Editing a nanobody against a HicB family antitoxin

The target is a type II toxin-antitoxin system HicB family antitoxin from an unclassified Limosilactobacillus, possibly a single domain of it: MTKVKYAALLEHKDGEYQLTFPDVLDASARGETKDDALENAKLALAITLNDMITHYESLPQARSLADLQRRYGGKEIINVEVDLDAY

The starting binder is a nanobody, numbered sequentially along its chain: QVQLVESGGGLVQAGGSLRLSCAASGYTSSIVLYGWFRQAPGKEREGVAAMTGSGGRKLYADSVKGRFTISRDKGKNTVYLQMDSLKPEDTATYYCAANDLSGSSSGWNHWGQGTQVTVSS

Predicted structure:
């Protein structure tokens, strides 16, 4: 397994949950429940990272949860993990 | 803090084989991707093969599929490129590279010095 983690910002607005990744700008997801949004975020992250790998691009920096909590304090921040071997 | 050193390049006739090695040292446990790149004179550097840090997933450029194999020796921190059925168009300087998620989104973080592969017809 080659696991990577990127932090996501979770917001609830307009009747749905939304996740964005400060370090992986092309990956974002939404869902009617928090669990649905998280599942969709894992898939969106995996698709985005896989596209970078197949084009021989460097994967983005993965800032720590602590660093992002300092910058985005007041928002809920969660780590999302992807196994690069699974995709 | 990661150093990569390539070896195994040389002169070979078309149809022949070479095995390139990339010895990695330093904080190699954080590496999530290894790659082989090549650059011929007057051309842009191109990706040839890549592998996840575990070796569980591998990919190849279309021009080398079925001829080149990327692999690693888990015990020695060494990544290999087995090159079979070599063609004159494979002539290039070959570079080993690694990504550990500490760099910018452009370009891989760590590079070797390169090893020359020359394929004569």
């Amino acid at each position: 397994m080659t696991k990577v983690k990127y932090a996501a910002l979770l917001e609830h607005k307009d009747g749905e949950y939304q996740l964005t990744f400060p370090d992986v700008l092309d990956a974002s997801a939404r869902g009617e429940t928090k669990d649905d949004a998280l599942e969709n975020a894992k898939l969106a992250l995996a698709i985005t990272l896989n596209d970078m790998i197949t084009h021989y691009e460097s994967l983005p920096q993965a800032r720590s949860l602590a660093d992002l909590q300092r910058r985005y304090g007041g928002k809920e921040i969660i780590n999302v993990e992807v196994d690069l071997d699974a995709y | 803090q990661v150093q990569l050193v390539e070896s195994g390049g040389g002169l070979v006739q078309a149809g022949g084989s070479l095995r390139l090695s990339c010895a990695a040292s330093g904080y190699t446990s954080s590496i999530v991707l290894y790659g082989w790149f090549r650059q011929a004179p007057g051309k842009e550097r191109e990706g040839v093969a890549a592998m996840t840090g575990s070796g569980g997933r591998k990919l190849y450029a279309d021009s080398v599929k079925g001829r080149f194999t990327i692999s690693r020796d888990k015990g020695k921190n060494t990544v290999y490129l087995q090159m079979d059925s070599l063609k004159p168009e494979d002539t290039a300087t070959y570079y080993c590279a690694a990504n550990d998620l500490s760099g910018s989104s452009s370009g891989w973080n760590h590079w070797g010095q390169g090893t020359q592969v020359t394929v004569s017809s």

All structures and changes in binding here come from prediction, not measurement.

Is Thr52 to Asn, in the binder's CDR2, an upgrade over the parent, the best design so far? No, it is a large predicted downgrade. Thr52 packs against the target's Thr2 and Leu84 and hydrogen-bonds to its Asp85, while the variant has no reliable modelled pose. Asn can form hydrogen bonds but lacks threonine's branched shape and methyl group, which may matter here.

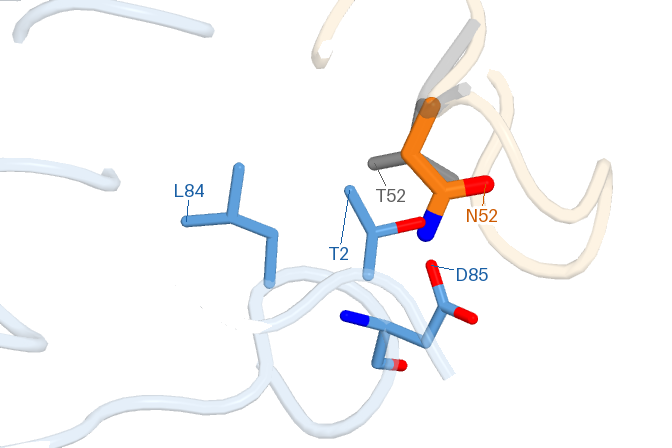
Thr52 to Asn, overlaid on the parent's pose, with the old side chain gray, the new one orange and target Thr2, Leu84 and Asp85 blue. The close-ups each come from a single predicted structure, whose polar contacts are dashed; the discussion ignores those that don't recur across predictions.

In which direction does Arg57 to Lys, in CDR2, push binding? Downward, in the prediction. Like Arg, Lys hydrogen-bonds to the target's Asn50 and Tyr87 backbone and rests against Tyr87. Elsewhere, binder Asn99 loses its hydrogen bond to target Ser58. With the charge and local contacts preserved, the cause is unclear.

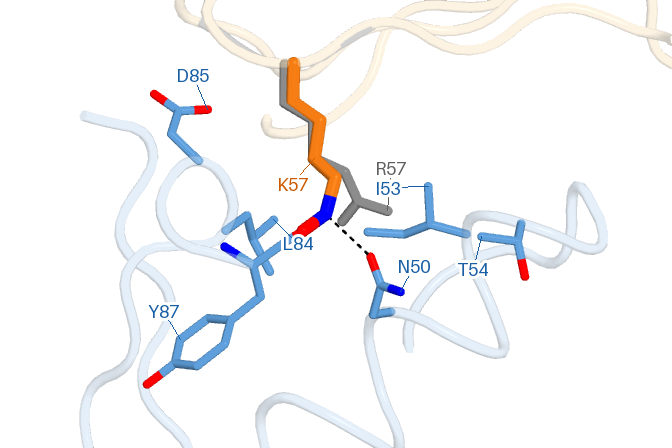
Arg57 to Lys, with target Asn50, Ile53, Thr54, Leu84, Asp85 and Tyr87.

Does Thr52 to Arg damage the interface? Yes, predicted binding suffers badly, and no convincing pose emerges. A positive charge might seem suited to target Asp85, but the long side chain probably cannot fit where compact Thr sits against target Thr2 and Leu84.

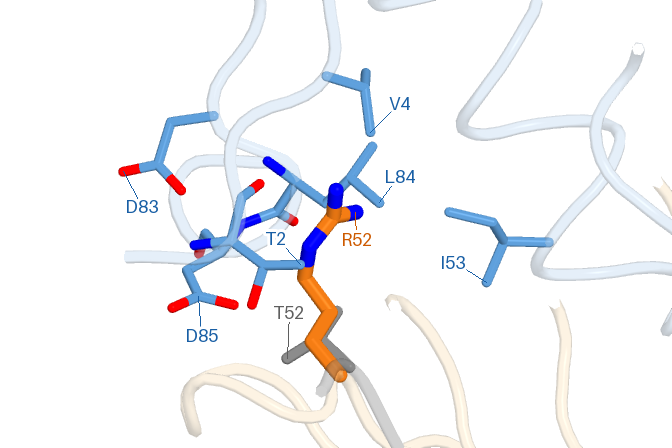
Thr52 to Arg, overlaid on the parent's pose, with target Thr2, Val4, Ile53, Asp83, Leu84 and Asp85.

Is Gly53 to Ser, in CDR2, an upgrade? Yes, it is a predicted upgrade, and this variant becomes the parent. Both residues only graze target Thr2, but binder Ser54 now packs against target Met1, and binder Leu101 against target Ala62. Ser allows fewer backbone shapes than Gly, so it may help indirectly by steadying the loop.

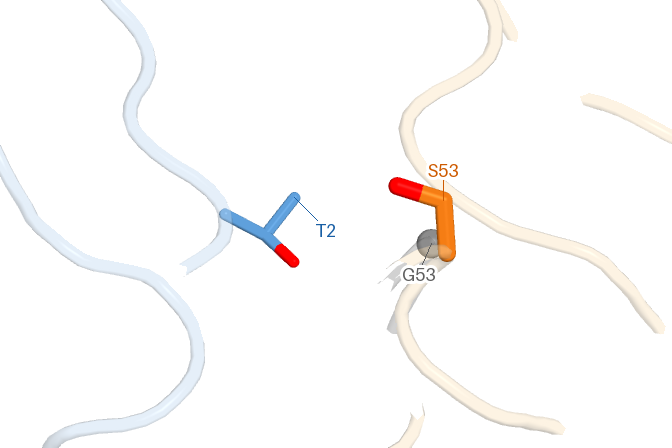
Gly53 to Ser, with target Thr2.

Which way does Ala50 to Gly, in CDR2, move binding? Sharply downward, according to the prediction. Ala50 lies against target Tyr56, and with Gly the complex cannot be modelled with confidence. Removing the methyl group may leave a gap beside the aromatic ring or loosen the binder's backbone.

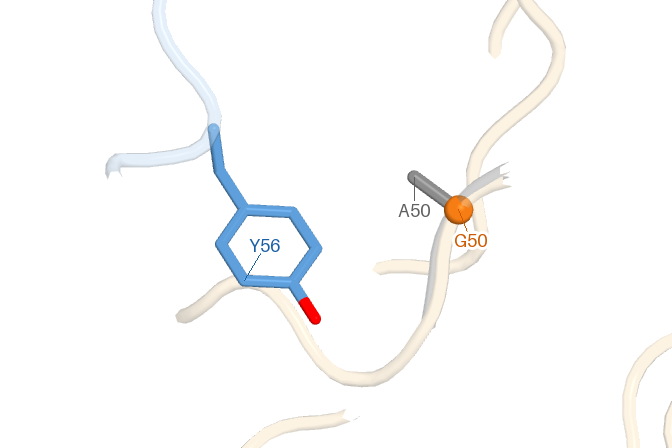
Ala50 to Gly, overlaid on the parent's pose, with target Tyr56.

Does the binder's Leu59 to Phe, in CDR2, harm the interface? Yes, binding is expected to suffer. Leu packs against target Ile53, Thr54 and Tyr56. Phe keeps Ile53 and Thr54 but trades the Tyr56 packing for a backbone hydrogen bond. Binder Arg57 gains contacts with target Leu84 and Asp85, while binder Thr52 loses target Leu84 and binder Leu101 loses target Ala62. The bulkier ring seems to shift how the binder sits.

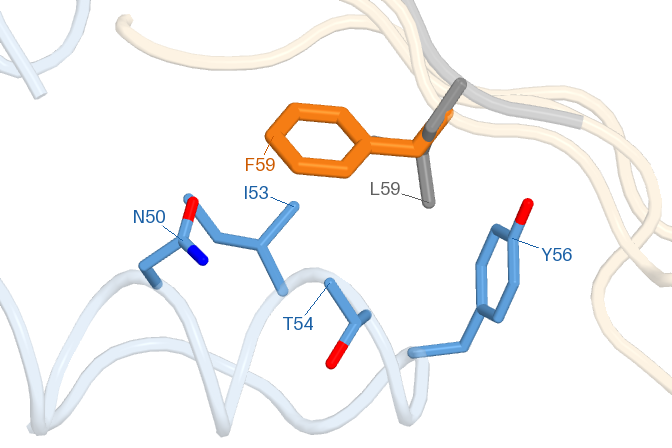
Binder Leu59 to Phe, with target Asn50, Ile53, Thr54 and Tyr56.

Is Thr52 to Asn an upgrade now that the parent carries Ser53? No, it is again a steep predicted downgrade, with no trustworthy pose. The neighboring serine evidently does not replace what Thr offers target Thr2, Leu84 and Asp85.

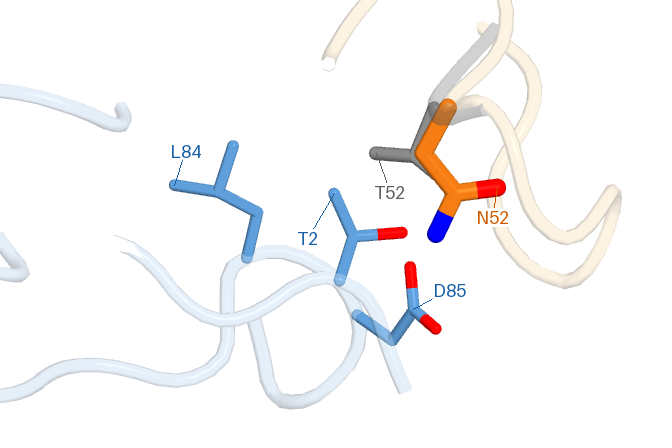
Thr52 to Asn, overlaid on the Ser53 parent's pose, with target Thr2, Leu84 and Asp85.

Where does Gly103 to Thr, in CDR3, send binding? Upward, in the prediction, so the parent now carries both Ser53 and Thr103. Thr, like Gly, only brushes target Gln61. Nearby, however, binder Asn99 gains packing against target Ser58 and a hydrogen bond to the backbone of target Leu59, and the backbone of binder Ser102 bonds to Gln61. Threonine's branched side chain may hold CDR3 in a shape that suits this target loop.

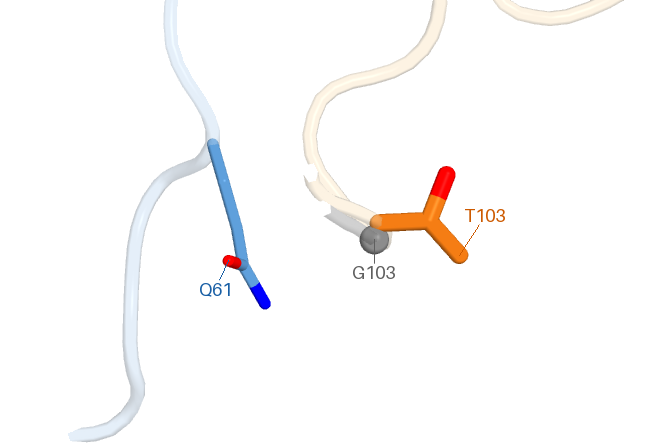
Gly103 to Thr, with target Gln61.

Does Gly107 to Tyr, in CDR3, damage the interface? Yes, predicted binding suffers severely. Gly107 hydrogen-bonds through its backbone to target Ser58, whereas the variant finds no dependable pose. So close an approach probably leaves no room for a ring.

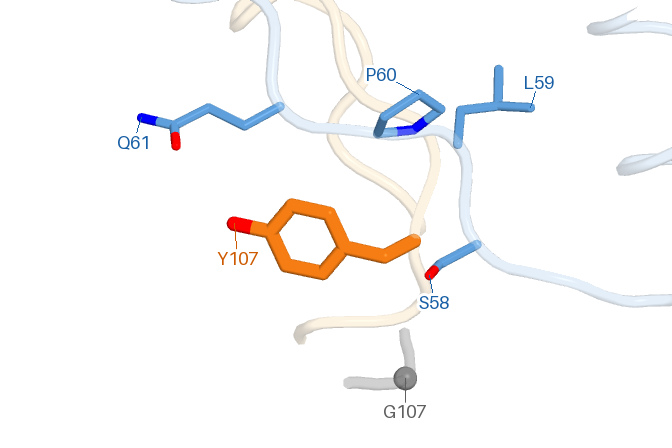
Gly107 to Tyr, overlaid on the parent's pose, with target Ser58, Leu59, Pro60 and Gln61.

Is Thr103 to Ala an improvement on the parent? No, it is a large predicted step down. The position still makes only glancing contact with target Gln61, but binder Leu101 loses its packing against target Tyr6 and Ala62, and binder Ser102 loses its bond to Gln61. This fits the idea that Thr positions its neighbors.

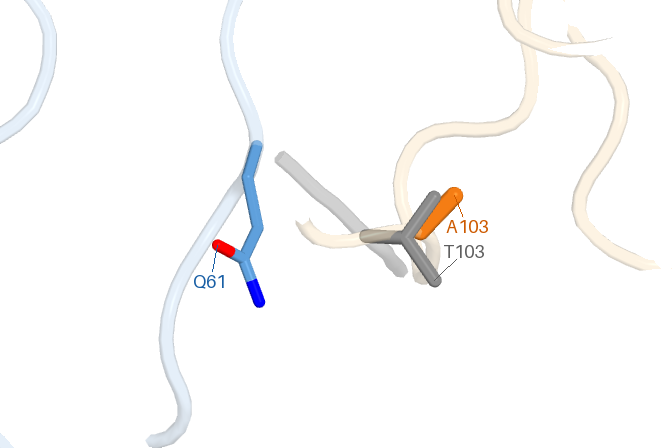
Thr103 to Ala, with target Gln61.

In which direction does Gly107 to Arg push binding? Far downward, by prediction, and the binder can no longer be placed reliably. Arg is more flexible than Tyr, yet it too presumably crowds the spot where the glycine backbone meets target Ser58.

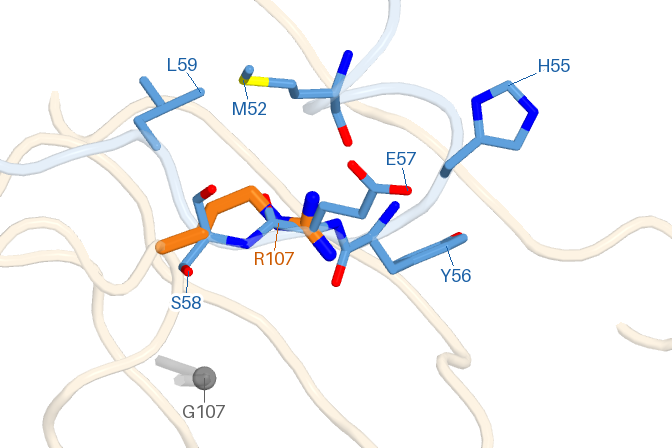
Gly107 to Arg, overlaid on the parent's pose, with target Met52, His55, Tyr56, Glu57, Ser58 and Leu59.

Does Asn99 to Ile, in CDR3, hurt the interface? Yes, modelled binding suffers. Asn rests on target Ser58 and hydrogen-bonds to the backbone of target Leu59, while Ile, with no polar group, simply packs against that leucine. Other contacts reshuffle: binder Ser106 reaches target Pro60 and binder Gly107 bonds to target Leu59, but binder Leu33 loses that leucine and binder Ser54 loses target Met1. The exposed target backbone seems to prefer a polar partner here.

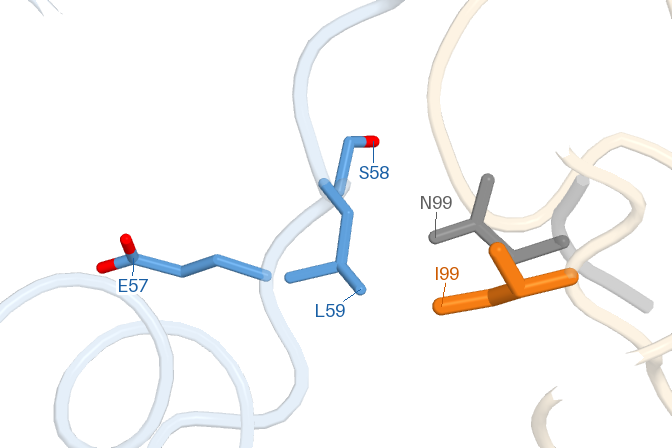
Asn99 to Ile, with target Glu57, Ser58 and Leu59.

Is Val32 to Ile, in CDR1, an upgrade? No, it is a major predicted downgrade. Ile keeps valine's packing against target Thr2 and Val4 and adds Leu84. However, binder Leu33 loses target Ile53, and binder Asn99 loses its hold on target Ser58 and Leu59. The extra carbon may wedge the surfaces apart, so a local gain can cost more elsewhere.

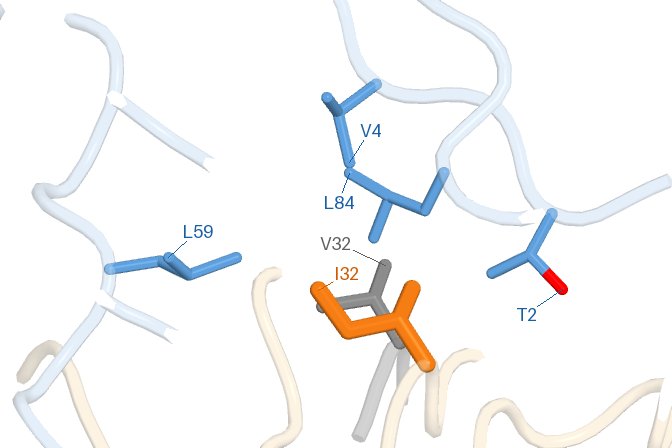
Val32 to Ile, with target Thr2, Val4, Leu59 and Leu84.

Which way does Thr103 to Ser push binding? Steeply downward, in the prediction. Ser also just skims target Gln61, and the losses match those with Ala: binder Leu101 no longer packs against target Tyr6 and Ala62, and binder Ser102 gives up its bond to Gln61. Since Ser keeps the hydroxyl, threonine's branching is the likelier source of its advantage.

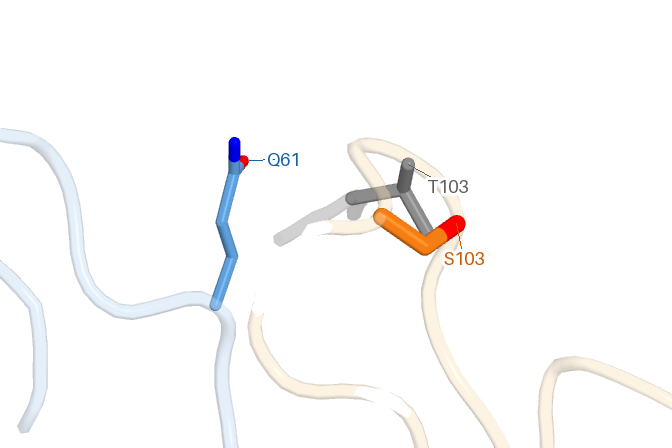
Thr103 to Ser, with target Gln61.

Does Gly107 to Ala damage the interface? Yes, binding is expected to suffer greatly. The backbone hydrogen bond to target Ser58 gives way to a faint touch. Binder Arg57 gains a bond to the backbone of target Tyr87, but binder Ser54 loses target Met1, and binder Leu101 loses its packing against target Tyr6 and Ala62. Even a methyl group seems too much, perhaps because the loop needs a backbone shape that only Gly adopts easily.

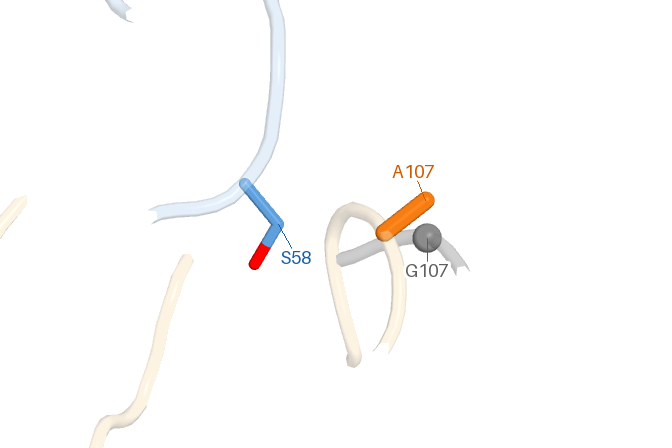
Gly107 to Ala, with target Ser58.

Is Leu101 to Met, in CDR3, an upgrade? No, predicted binding falls a long way. Leu packs against target Val4, Tyr6, Leu59 and Ala62, and its backbone hydrogen-bonds to that of Ala62. Met keeps only Val4 and Tyr6. Other contacts come and go, with binder Val32 gaining target Leu84 and binder Leu59 losing target Ile53. Both side chains are hydrophobic, so leucine's forked shape probably fills this patch better.

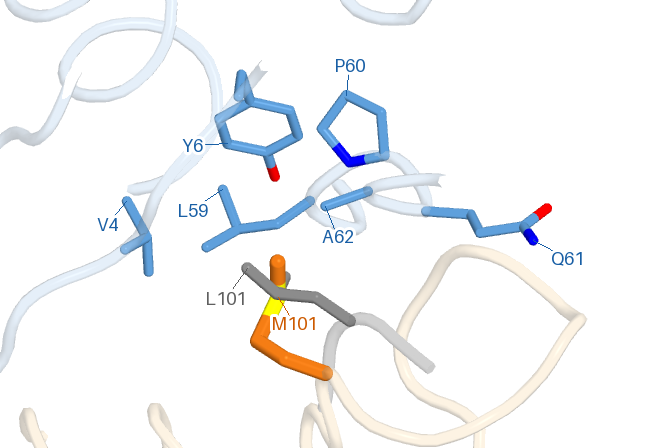
Leu101 to Met, with target Val4, Tyr6, Leu59, Pro60, Gln61 and Ala62.

In which direction does Leu33 to Ala, in CDR1, push binding? Strongly downward, as computed. Leu33 nestles against target Ile53 and Leu59, and the variant yields no credible pose. Ala is probably too short to cover these hydrophobic side chains.

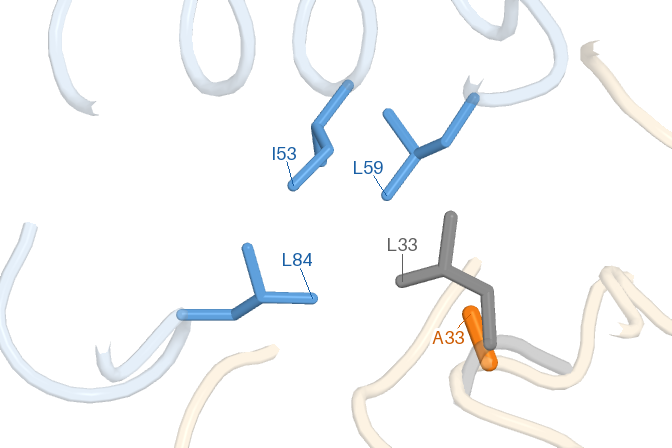
Leu33 to Ala, overlaid on the parent's pose, with target Ile53, Leu59 and Leu84.

The best design overall carries Gly53 to Ser and Gly103 to Thr. It is predicted to bind better than the start, with moderate confidence in its modelled interface: QVQLVESGGGLVQAGGSLRLSCAASGYTSSIVLYGWFRQAPGKEREGVAAMTSSGGRKLYADSVKGRFTISRDKGKNTVYLQMDSLKPEDTATYYCAANDLSTSSSGWNHWGQGTQVTVSS

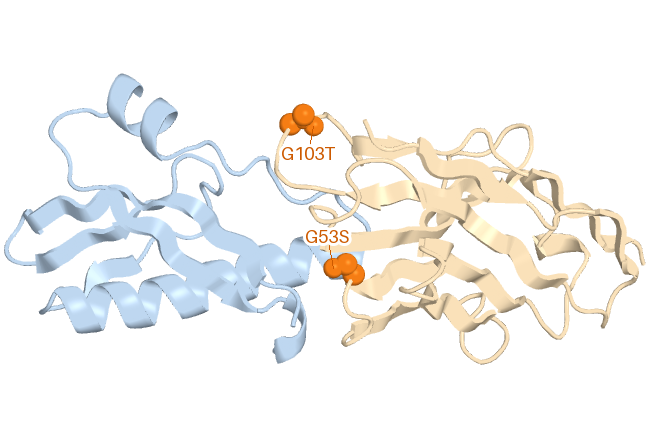
The final complex, with the target pale blue, the binder pale orange and the side chains that differ from the start as orange spheres.

The predictions favor a binder that closely follows the target's loop from Tyr56 to Ala62. Target Tyr56 is met by packing from binder Phe37, Ala50, Leu59 and Trp108 and by backbone hydrogen bonds from binder Val48 and Ala61, though of these only positions 50 and 59 are varied here. Further along the loop, the models prefer polar Asn at binder position 99 and no side chain at 107.

Hydrophobic positions favor a precise fit: Val at binder position 32, Ala at 50, and Leu at 33, 59 and 101. Around target Thr2 and Asp85, the small hydroxyl-bearing Thr52 and Ser54 of the binder supply hydrogen bonds, and Arg is preferred to Lys at binder position 57, facing target Asn50 and Tyr87. At the margins, binder Ser53 and branched Thr103 appear to help by shaping their loops.

The predictions argue against adding bulk at binder positions 32, 52, 59 or 107, trimming 33, 50 or 103, removing the polar group at 99, or assuming that a similar residue, such as Met for Leu101, will do the same job.